Biochemist: The target is the mRNA interferase MazF from Actinomycetota: MTIVRPWQVWWADLDPTEGREQAGRRPVLVVSSAFHLRLTGEALVSVLPVTTRERPGWLHRIPVQPANRPTGFVITEQVRTIARSRLQGQRPAWVLADDEVSAVRTVLRQMIDV

The starting antibody Fv, numbered sequentially along each chain, is: VH: QVQLQESGPGLVKPSETLSLTCTVSGFSVTKAFWHWVRQAPGKGLEWLGVISPGGGAIYNTPFTSRLTISVDTSKNQFSLKLSSVTAADTAVYYCARQGEGALAHWGQGTLVTVSS VL: EIVLTQSPDFQSVTPKEKVTITCRASQSVYYILHWYQQKPDQSPKLLIKHAKTLESGIPSRFSGSGSGTDFTLTINSLEAEDAATYYCQQTLILPFTFGQGTKLEIK

The predicted pose of the binder on its target:
């Protein structure tokens, strides 16, 4: 029943990776376009990890803040495509506001040559 | 707690290389993005570049051919080298640590004069 | 490159007055804009991050507002120690850029 849409934040289980990539159970931001979601039948979802740890010093971290929650930071350099089944729960945890979407989109374009 | 201190020669001759070091205490140089910013006398702030924890650097466009930023992890320092200097490079040079997008911690600055 | 234009360049102000400084971006930076204070012969000091968030240790008389292209730094009830040059900075798009500065002096 629940449809995955761009700019929703979901809880997901991210597999361990090498280096500085985020892993474990984390919020993730859906960055798949509606076209990508339709094309794959929502089987695959492209996401960015979100961290709630206040660790300053990362250039490409975009603050996002859901109502009545601590600020999260979108990690724009760690795009991953994961199976839809890794998204947990029946609903997104929240949805980004329009200015947050625009900020993330702008920085993500600097990380990926498009 | 985090403290940054610029050091290096205060006088550099034209056409030579300006070389500065920022010594970091209270924080590991491998855990943040580190910036250089300069300010010519009586002028505004000019962003020069940034170095990542992994050692990759990004430079402001006018400086891409002359500027090198590097890290020395054994000394917990990062450095700036600016080649082929002219009088236009006379400025106070600041090192800074990035925090949540902004430059939250700054060194005290060091004046470098380019003169014969 | 995003150009930030501050207004005014210079302002002579009386203690206890409300002071506003503006920063206009040549294109939208959404909320990814910061304010710094620089007193004479000192390094810059972060005041406000992400348009509105006051940095720890900064007096509550400082506030920021705005989004997109138009931003304002407000000092409610100016203190003598607030005489300084103020800079805005965007960190949305590389290269990062600063405004040209606004100098406040006490009358």
């Amino acid at each position: 029943m629940t449809i995955v849409r761009p700019w929703q934040v979901w809880w997901a289980d991210l597999d361990p990776t090498e280096g500085r990539e985020q892993a474990g159970r984390r919020p993730v931001l859906v960055v798949s376009s509606a076209f990508h979601l339709r094309l794959t039948g929502e089987a695959l979802v492209s996401v960015l990890p979100v961290t709630t740890r206040e660790r300053p010093g990362w250039l490409h971290r975009i603050p996002v803040q859901p109502a009545n929650r601590p600020t999260g930071f979108v990690i724009t350099e760690q795009v991953r495509t994961i199976a839809r089944s890794r998204l947990q729960g029946q609903r997104p945890a929240w949805v980004l506001a329009d200015d947050e979407v625009s900020a993330v989109r702008t920085v993500l374009r600097q990380m990926i040559d498009v | 707690q985090v403290q940054l201190q610029e050091s290096g020669p205060g006088l550099v001759k034209p056409s030579e290389t300006l070389s500065l070091t920022c010594t970091v205490s209270g924080f590991s140089v491998t855990k943040a993005f580190w910036h250089w910013v300069r300010q010519a006398p009586g002028k505004g702030l000019e962003w020069l570049g940034v170095i990542s924890p992994g050692g990759g650097a990004i430079y402001n466009t006018p400086f891409t051919s002359r500027l090198t930023i590097s890290v020395d992890t054994s000394k917990n320092q990062f450095s700036l080298k600016l080649s082929s200097v002219t009088a236009a490079d006379t400025a106070v040079y600041y090192c800074a640590r990035q925090g949540e997008g902004a430059l939250a911690h700054w060194g005290q600055g060091t004046l470098v004069t380019v003169s014969s | 490159e995003i150009v930030l234009t501050q207004s005014p360049d210079f302002q002579s102000v009386t203690p206890k007055e409300k002071v506003t400084i503006t920063c206009r971006a040549s294109q939208s930076v959404y909320y990814i804009l910061h304010w710094y204070q620089q007193k004479p012969d000192q390094s810059p000091k972060l005041l406000i991050k992400h348009a509105k968030t006051l940095e720890s240790g900064i007096p509550s008389r400082f506030s920021g507002s705005g989004s997109g292209t138009d931003f304002t730094l407000t000092i409610n009830s100016l203190e003598a120690e607030d005489a300084a040059t103020y800079y805005c900075q965007q960190t949305l798009i590389l290269p990062f850029t600063f405004g040209q500065g606004t100098k406040l002096e006490i009358k």

Structural biologist: All structures and binding effects here are predictions rather than measurements, and they may be mistaken.

Biochemist: What happens with heavy-chain V29→I and light-chain Y30→F?

Structural biologist: The variant performs about the same in silico, so the starting design remains our reference. Neither side chain at heavy-chain 29 makes steady contact. Light-chain F30 lies against target S102 and A103 as the tyrosine does, suggesting that the hydroxyl is dispensable.

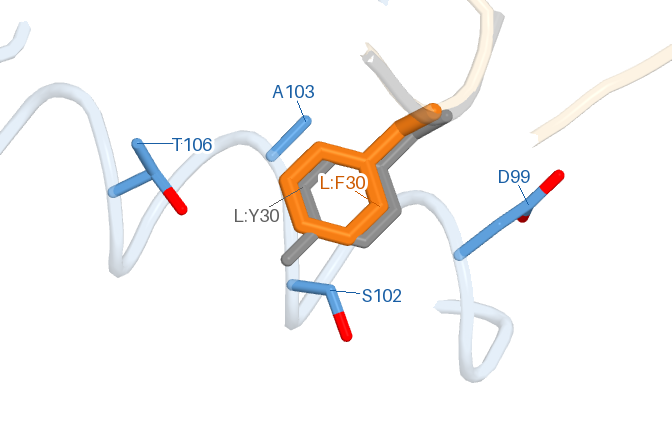
Light-chain Y30→F, with the old side chain gray, the new one orange, and target D99, S102, A103 and T106 blue. Dashes in these pictures mark polar contacts in a single prediction; the text follows the consensus of the predictions, so the two can differ.

Biochemist: And heavy-chain R97→I with Q98→F, in CDR-H3?

Structural biologist: This is a better predicted binder and becomes the reference. Heavy-chain 97 switches contact from target P56 to G57. Heavy-chain 98 keeps its backbone hydrogen bond with target G57 and its contact with L59, trading a bond to W58's backbone for packing against G57. Nonpolar side chains may suit this largely nonpolar loop, though neither mutation can be credited alone.

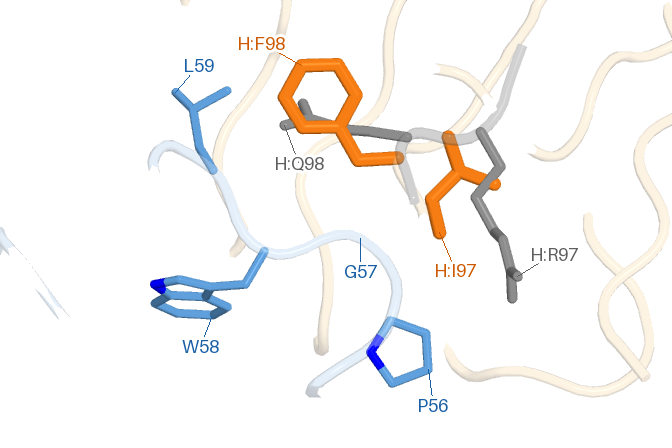
Heavy-chain R97→I and Q98→F beside target P56, G57, W58 and L59.

Biochemist: What about light-chain H50→S and L92→P?

Structural biologist: They underperform in silico. Serine hardly reaches target P63, where the histidine rests. Proline keeps the backbone bond to target Q110 but loses leucine's contacts with A103 and T106. New contacts from light-chain Y30 to target T106 apparently fail to compensate.

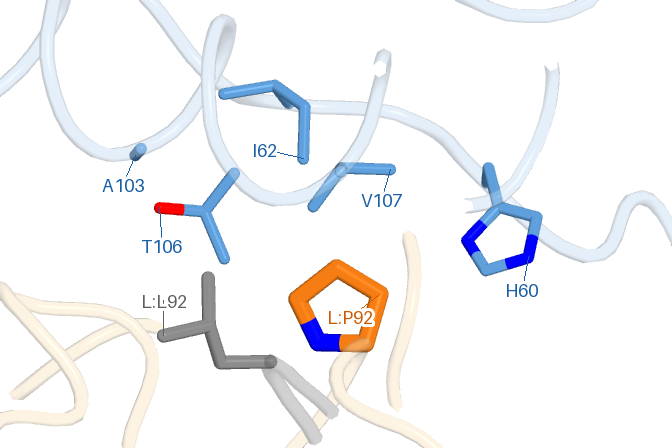
Light-chain L92→P near target A103, T106 and V107.

Biochemist: How do heavy-chain A32→K and F98→R fare?

Structural biologist: The variant is a far poorer predicted binder. The original residues both touch target G57, and the phenylalanine also meets L59. Long, positive side chains may fit badly there, but the complex cannot be modelled reliably, so the new contacts are unknown.

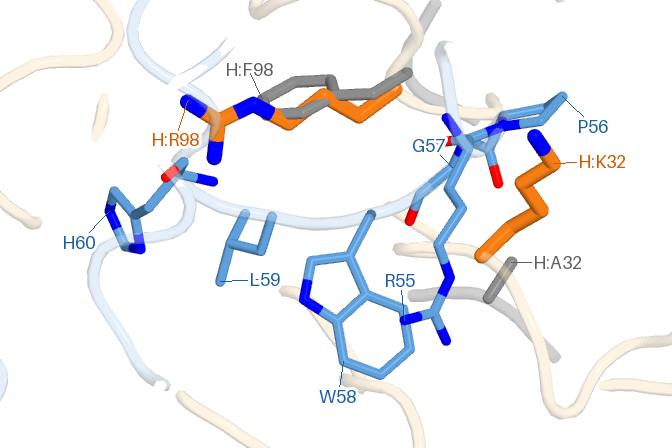
Heavy-chain A32→K and F98→R, overlaid on the reference pose, near target G57 and L59.

Biochemist: What does light-chain H50→Y do in CDR-L2?

Structural biologist: It outperforms the reference in silico and is carried forward. Both rings sit against target P63, so the contacts alone don't explain the gain. The larger ring may cover the proline better.

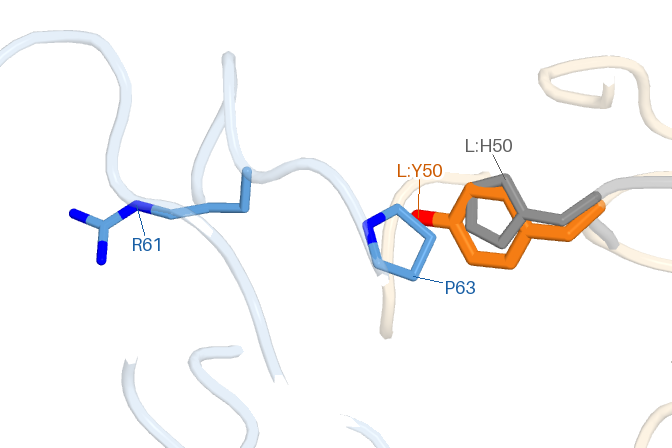
Light-chain H50→Y beside target R61 and P63.

Biochemist: And heavy-chain F33→E with G101→R?

Structural biologist: Together they give a better predicted binder, our new reference. Where glycine has no steady contact, arginine hydrogen-bonds to the backbone of target L59 and R61 and lies along I62 and P63. Glutamate keeps phenylalanine's contacts with target W58 and L59, bonding to the backbone of L59 instead of G57. The pose also shifts, bringing heavy-chain F27, A32 and I97 against target P56 and separating heavy-chain E100 from the like-charged target E54. Any of these changes could contribute.

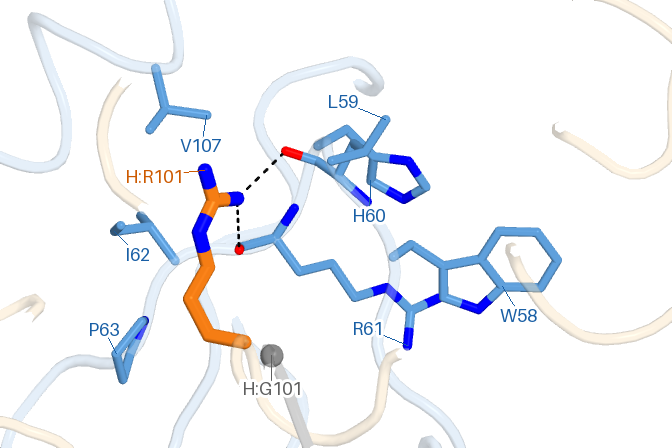
Heavy-chain G101→R near target L59, R61, I62 and P63.

Biochemist: What comes of heavy-chain R101→W?

Structural biologist: It underperforms sharply in silico. Tryptophan touches target L59 through P63, plus V107, but lacks arginine's hydrogen bonds, and heavy-chain E100 again approaches target E54. Broader packing seems a poor substitute for bonding to the backbone.

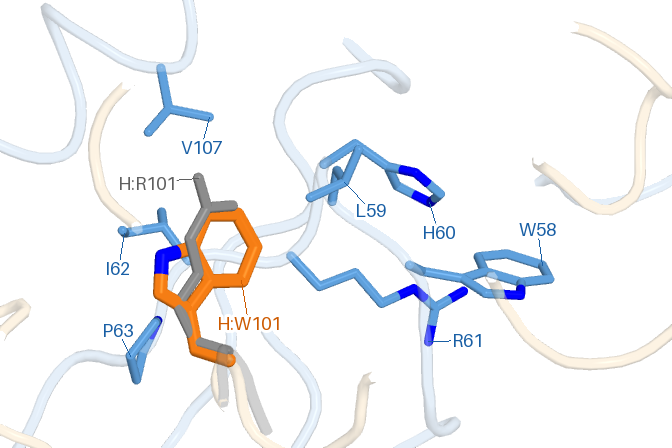
Heavy-chain R101→W among target W58 through P63 and V107.

Biochemist: How about light-chain Y30→L and L54→Y?

Structural biologist: That is a poorer predicted binder. Light-chain L30 still meets target S102 and A103, but light-chain 54 loses its backbone bond to target R69. Light-chain Y31, Y50 and T53 also let go of target P66, with the threonine bonding to target Q65 instead. Either mutation could be responsible.

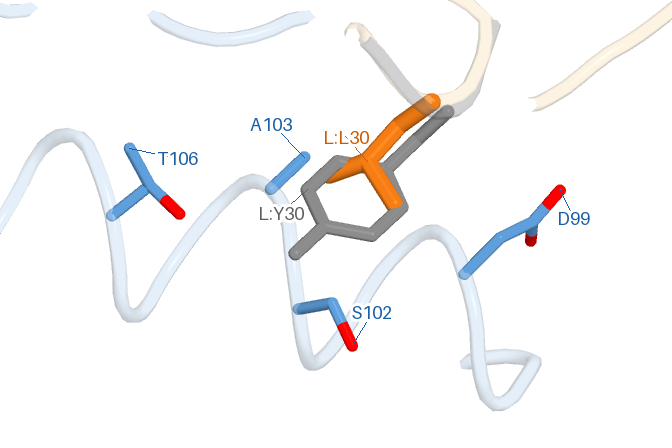
Light-chain Y30→L beside target S102 and A103.

Biochemist: And heavy-chain R101→S?

Structural biologist: In silico it underperforms by a wide margin. Serine loses arginine's contacts and only grazes target E54. The pose moves, and heavy-chain F98 loses its backbone bond with target G57. Taken with the tryptophan variant, this suggests the site needs both reach and arginine's hydrogen-bond donors.

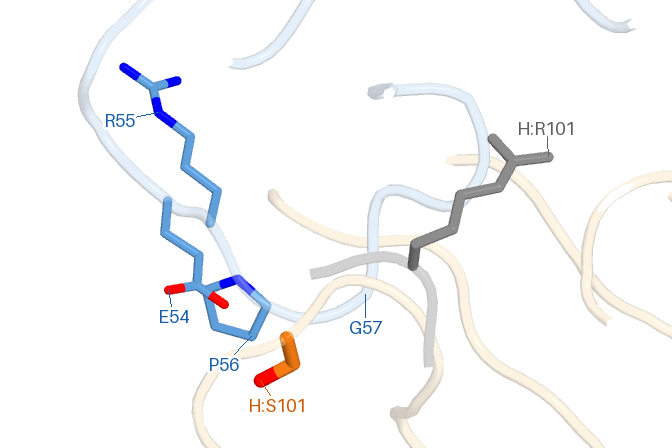
Heavy-chain R101→S, with the reference overlaid on the new pose, near target E54 through G57.

Biochemist: What does light-chain Y31→I do in CDR-L1?

Structural biologist: It makes a poorer predicted binder. Tyrosine bonds to the backbone of target P63 and nestles among P63, P66, D99, E100 and A103. Isoleucine, in a shifted pose, meets only target Q65, probably because it is shorter and has no hydroxyl.

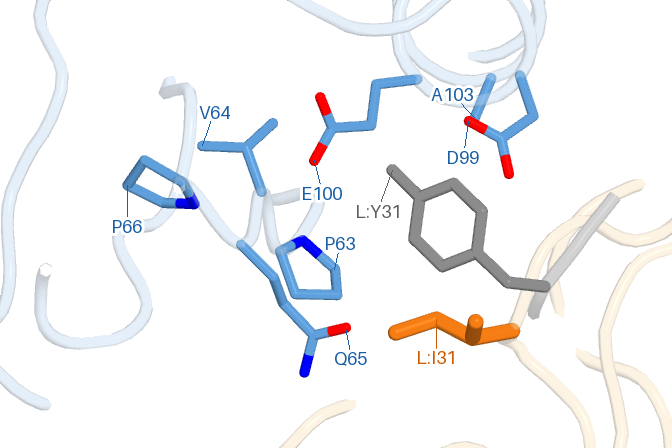
Light-chain Y31→I near target P63, Q65, P66 and D99.

Biochemist: And next door, light-chain Y30→I?

Structural biologist: The variant underperforms in silico. Isoleucine keeps the contacts with target S102 and A103 and adds D99, yet light-chain Y31, Y50 and T53 lose target P66, as in the leucine-containing variant. Since phenylalanine is tolerated in the starting design, a ring here may help seat the light chain.

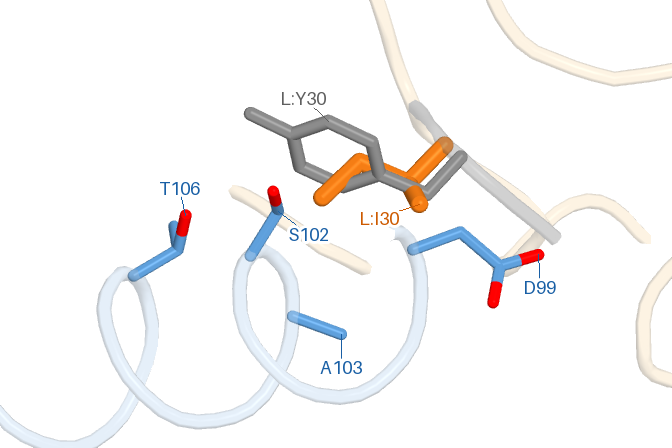
Light-chain Y30→I beside target D99, S102 and A103.

Biochemist: What about light-chain Y50→I with F96→T?

Structural biologist: The result is a much poorer predicted binder. In this reference, light-chain Y50 spans target P63, P66 and F73, whereas isoleucine just brushes P63. Threonine gives up phenylalanine's contact with target L59, although light-chain L94 now touches that residue. Removing both rings probably loosens the packing, but their effects can't be separated.

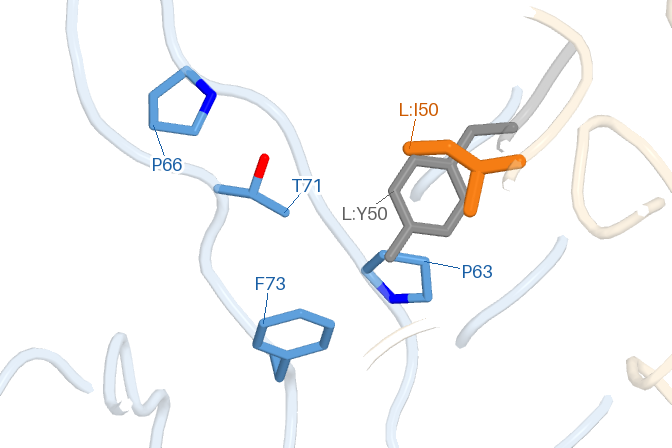
Light-chain Y50→I near target P63, P66 and F73.

Biochemist: How do light-chain Y50→S and L54→D compare with the reference?

Structural biologist: They underperform it in silico. Serine retains only a glancing contact with target P63, and aspartate lacks leucine's backbone bond to target R69. Light-chain Y31 and T53 lose target P66 too, so CDR-L2 and its neighbors appear less well seated.

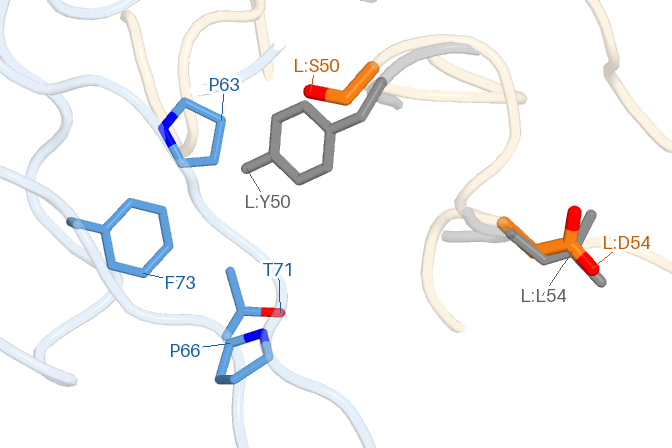
Light-chain Y50→S and L54→D with target P63, P66, T71 and F73.

Biochemist: And heavy-chain V50→A, in CDR-H2?

Structural biologist: It is a poorer predicted binder. Valine only skims target L59 and alanine makes no steady contact, so the contacts explain little. Valine may support neighboring binder side chains.

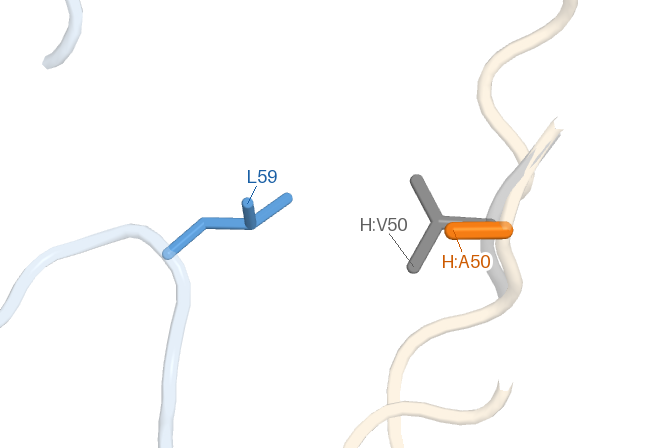
Heavy-chain V50→A near target L59.

Biochemist: What happens with heavy-chain F98→Q and light-chain Y31→F?

Structural biologist: That pair underperforms in silico. Glutamine keeps contact with target W58 but loses G57 and L59, including the backbone bond. Without the hydroxyl, light-chain F31 still touches target P63, D99 and E100 but loses the bond to P63 and the contacts with P66 and A103. Either set of losses could matter.

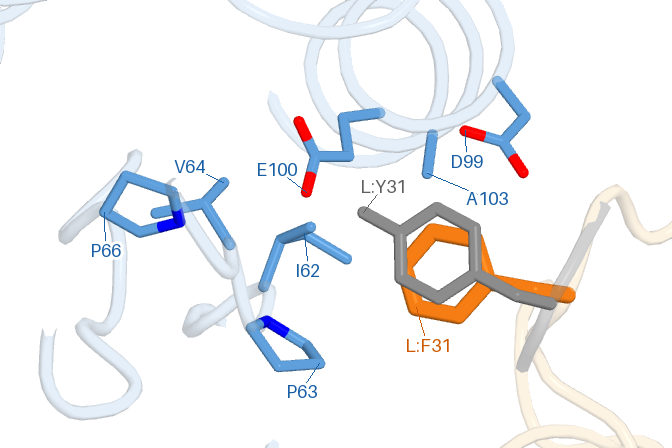
Light-chain Y31→F among target P63, P66, D99, E100 and A103.

Biochemist: How does light-chain Y50→R fare?

Structural biologist: Arginine gives a poorer predicted binder. It reaches target P63 but misses P66 and F73. Length alone seems insufficient, and a broad ring probably fits these proline and aromatic surfaces better.

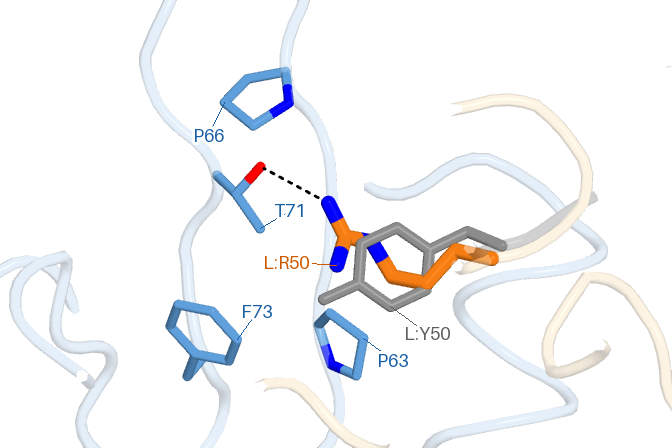
Light-chain Y50→R beside target P63, P66 and F73.

Biochemist: And light-chain Y31→S with L92→F?

Structural biologist: This variant underperforms severely in silico. No dependable model of the complex emerges, so any explanation is tentative. Serine may be too small to span target P63 and the helix around E100 as tyrosine does, while phenylalanine may crowd leucine's place against target A103 and T106.

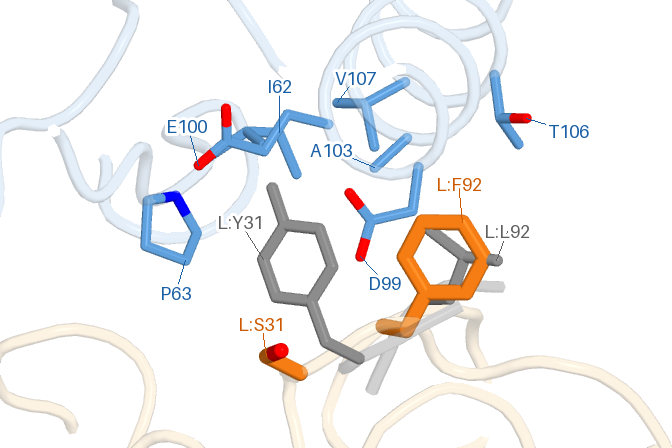
Light-chain Y31→S and L92→F with target P63, E100, A103 and T106.

Biochemist: Which design comes out best overall?

Structural biologist: The one carrying heavy-chain F33→E, R97→I, Q98→F and G101→R with light-chain H50→Y. It is a far better predicted binder than the start, and its interface is modelled with confidence.

Its sequence is: VH: QVQLQESGPGLVKPSETLSLTCTVSGFSVTKAEWHWVRQAPGKGLEWLGVISPGGGAIYNTPFTSRLTISVDTSKNQFSLKLSSVTAADTAVYYCAIFGERALAHWGQGTLVTVSS VL: EIVLTQSPDFQSVTPKEKVTITCRASQSVYYILHWYQQKPDQSPKLLIKYAKTLESGIPSRFSGSGSGTDFTLTINSLEAEDAATYYCQQTLILPFTFGQGTKLEIK

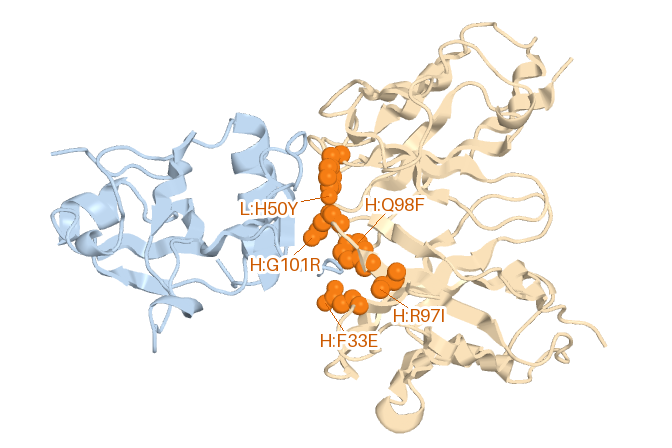
The final complex, with the target pale blue, the binder pale orange and the side chains that differ from the start as orange spheres.

Biochemist: So what does this target want from a binder?

Structural biologist: The predictions favor hydrogen bonds to the target backbone from G57 to P63, surrounded by close packing. Heavy-chain 101 does best as arginine, which combines reach with hydrogen-bond donors. Nonpolar heavy-chain I97 and F98 are favored as a pair against target P56 through L59. Heavy-chain E33 also bonds to that loop, though its own contribution is unresolved.

On the light chain, they favor tyrosines at 31 and 50 around target P63 and P66, and an aromatic ring at 30 against the target helix. Keeping light-chain L54, L92 and F96 looks prudent, although that evidence comes from paired mutations. The changes they suggest avoiding are tryptophan or serine at heavy-chain 101, positive charges at heavy-chain 32 and 98 together, alanine at heavy-chain 50, and nonaromatic replacements for the tyrosines at light-chain 30, 31 and 50.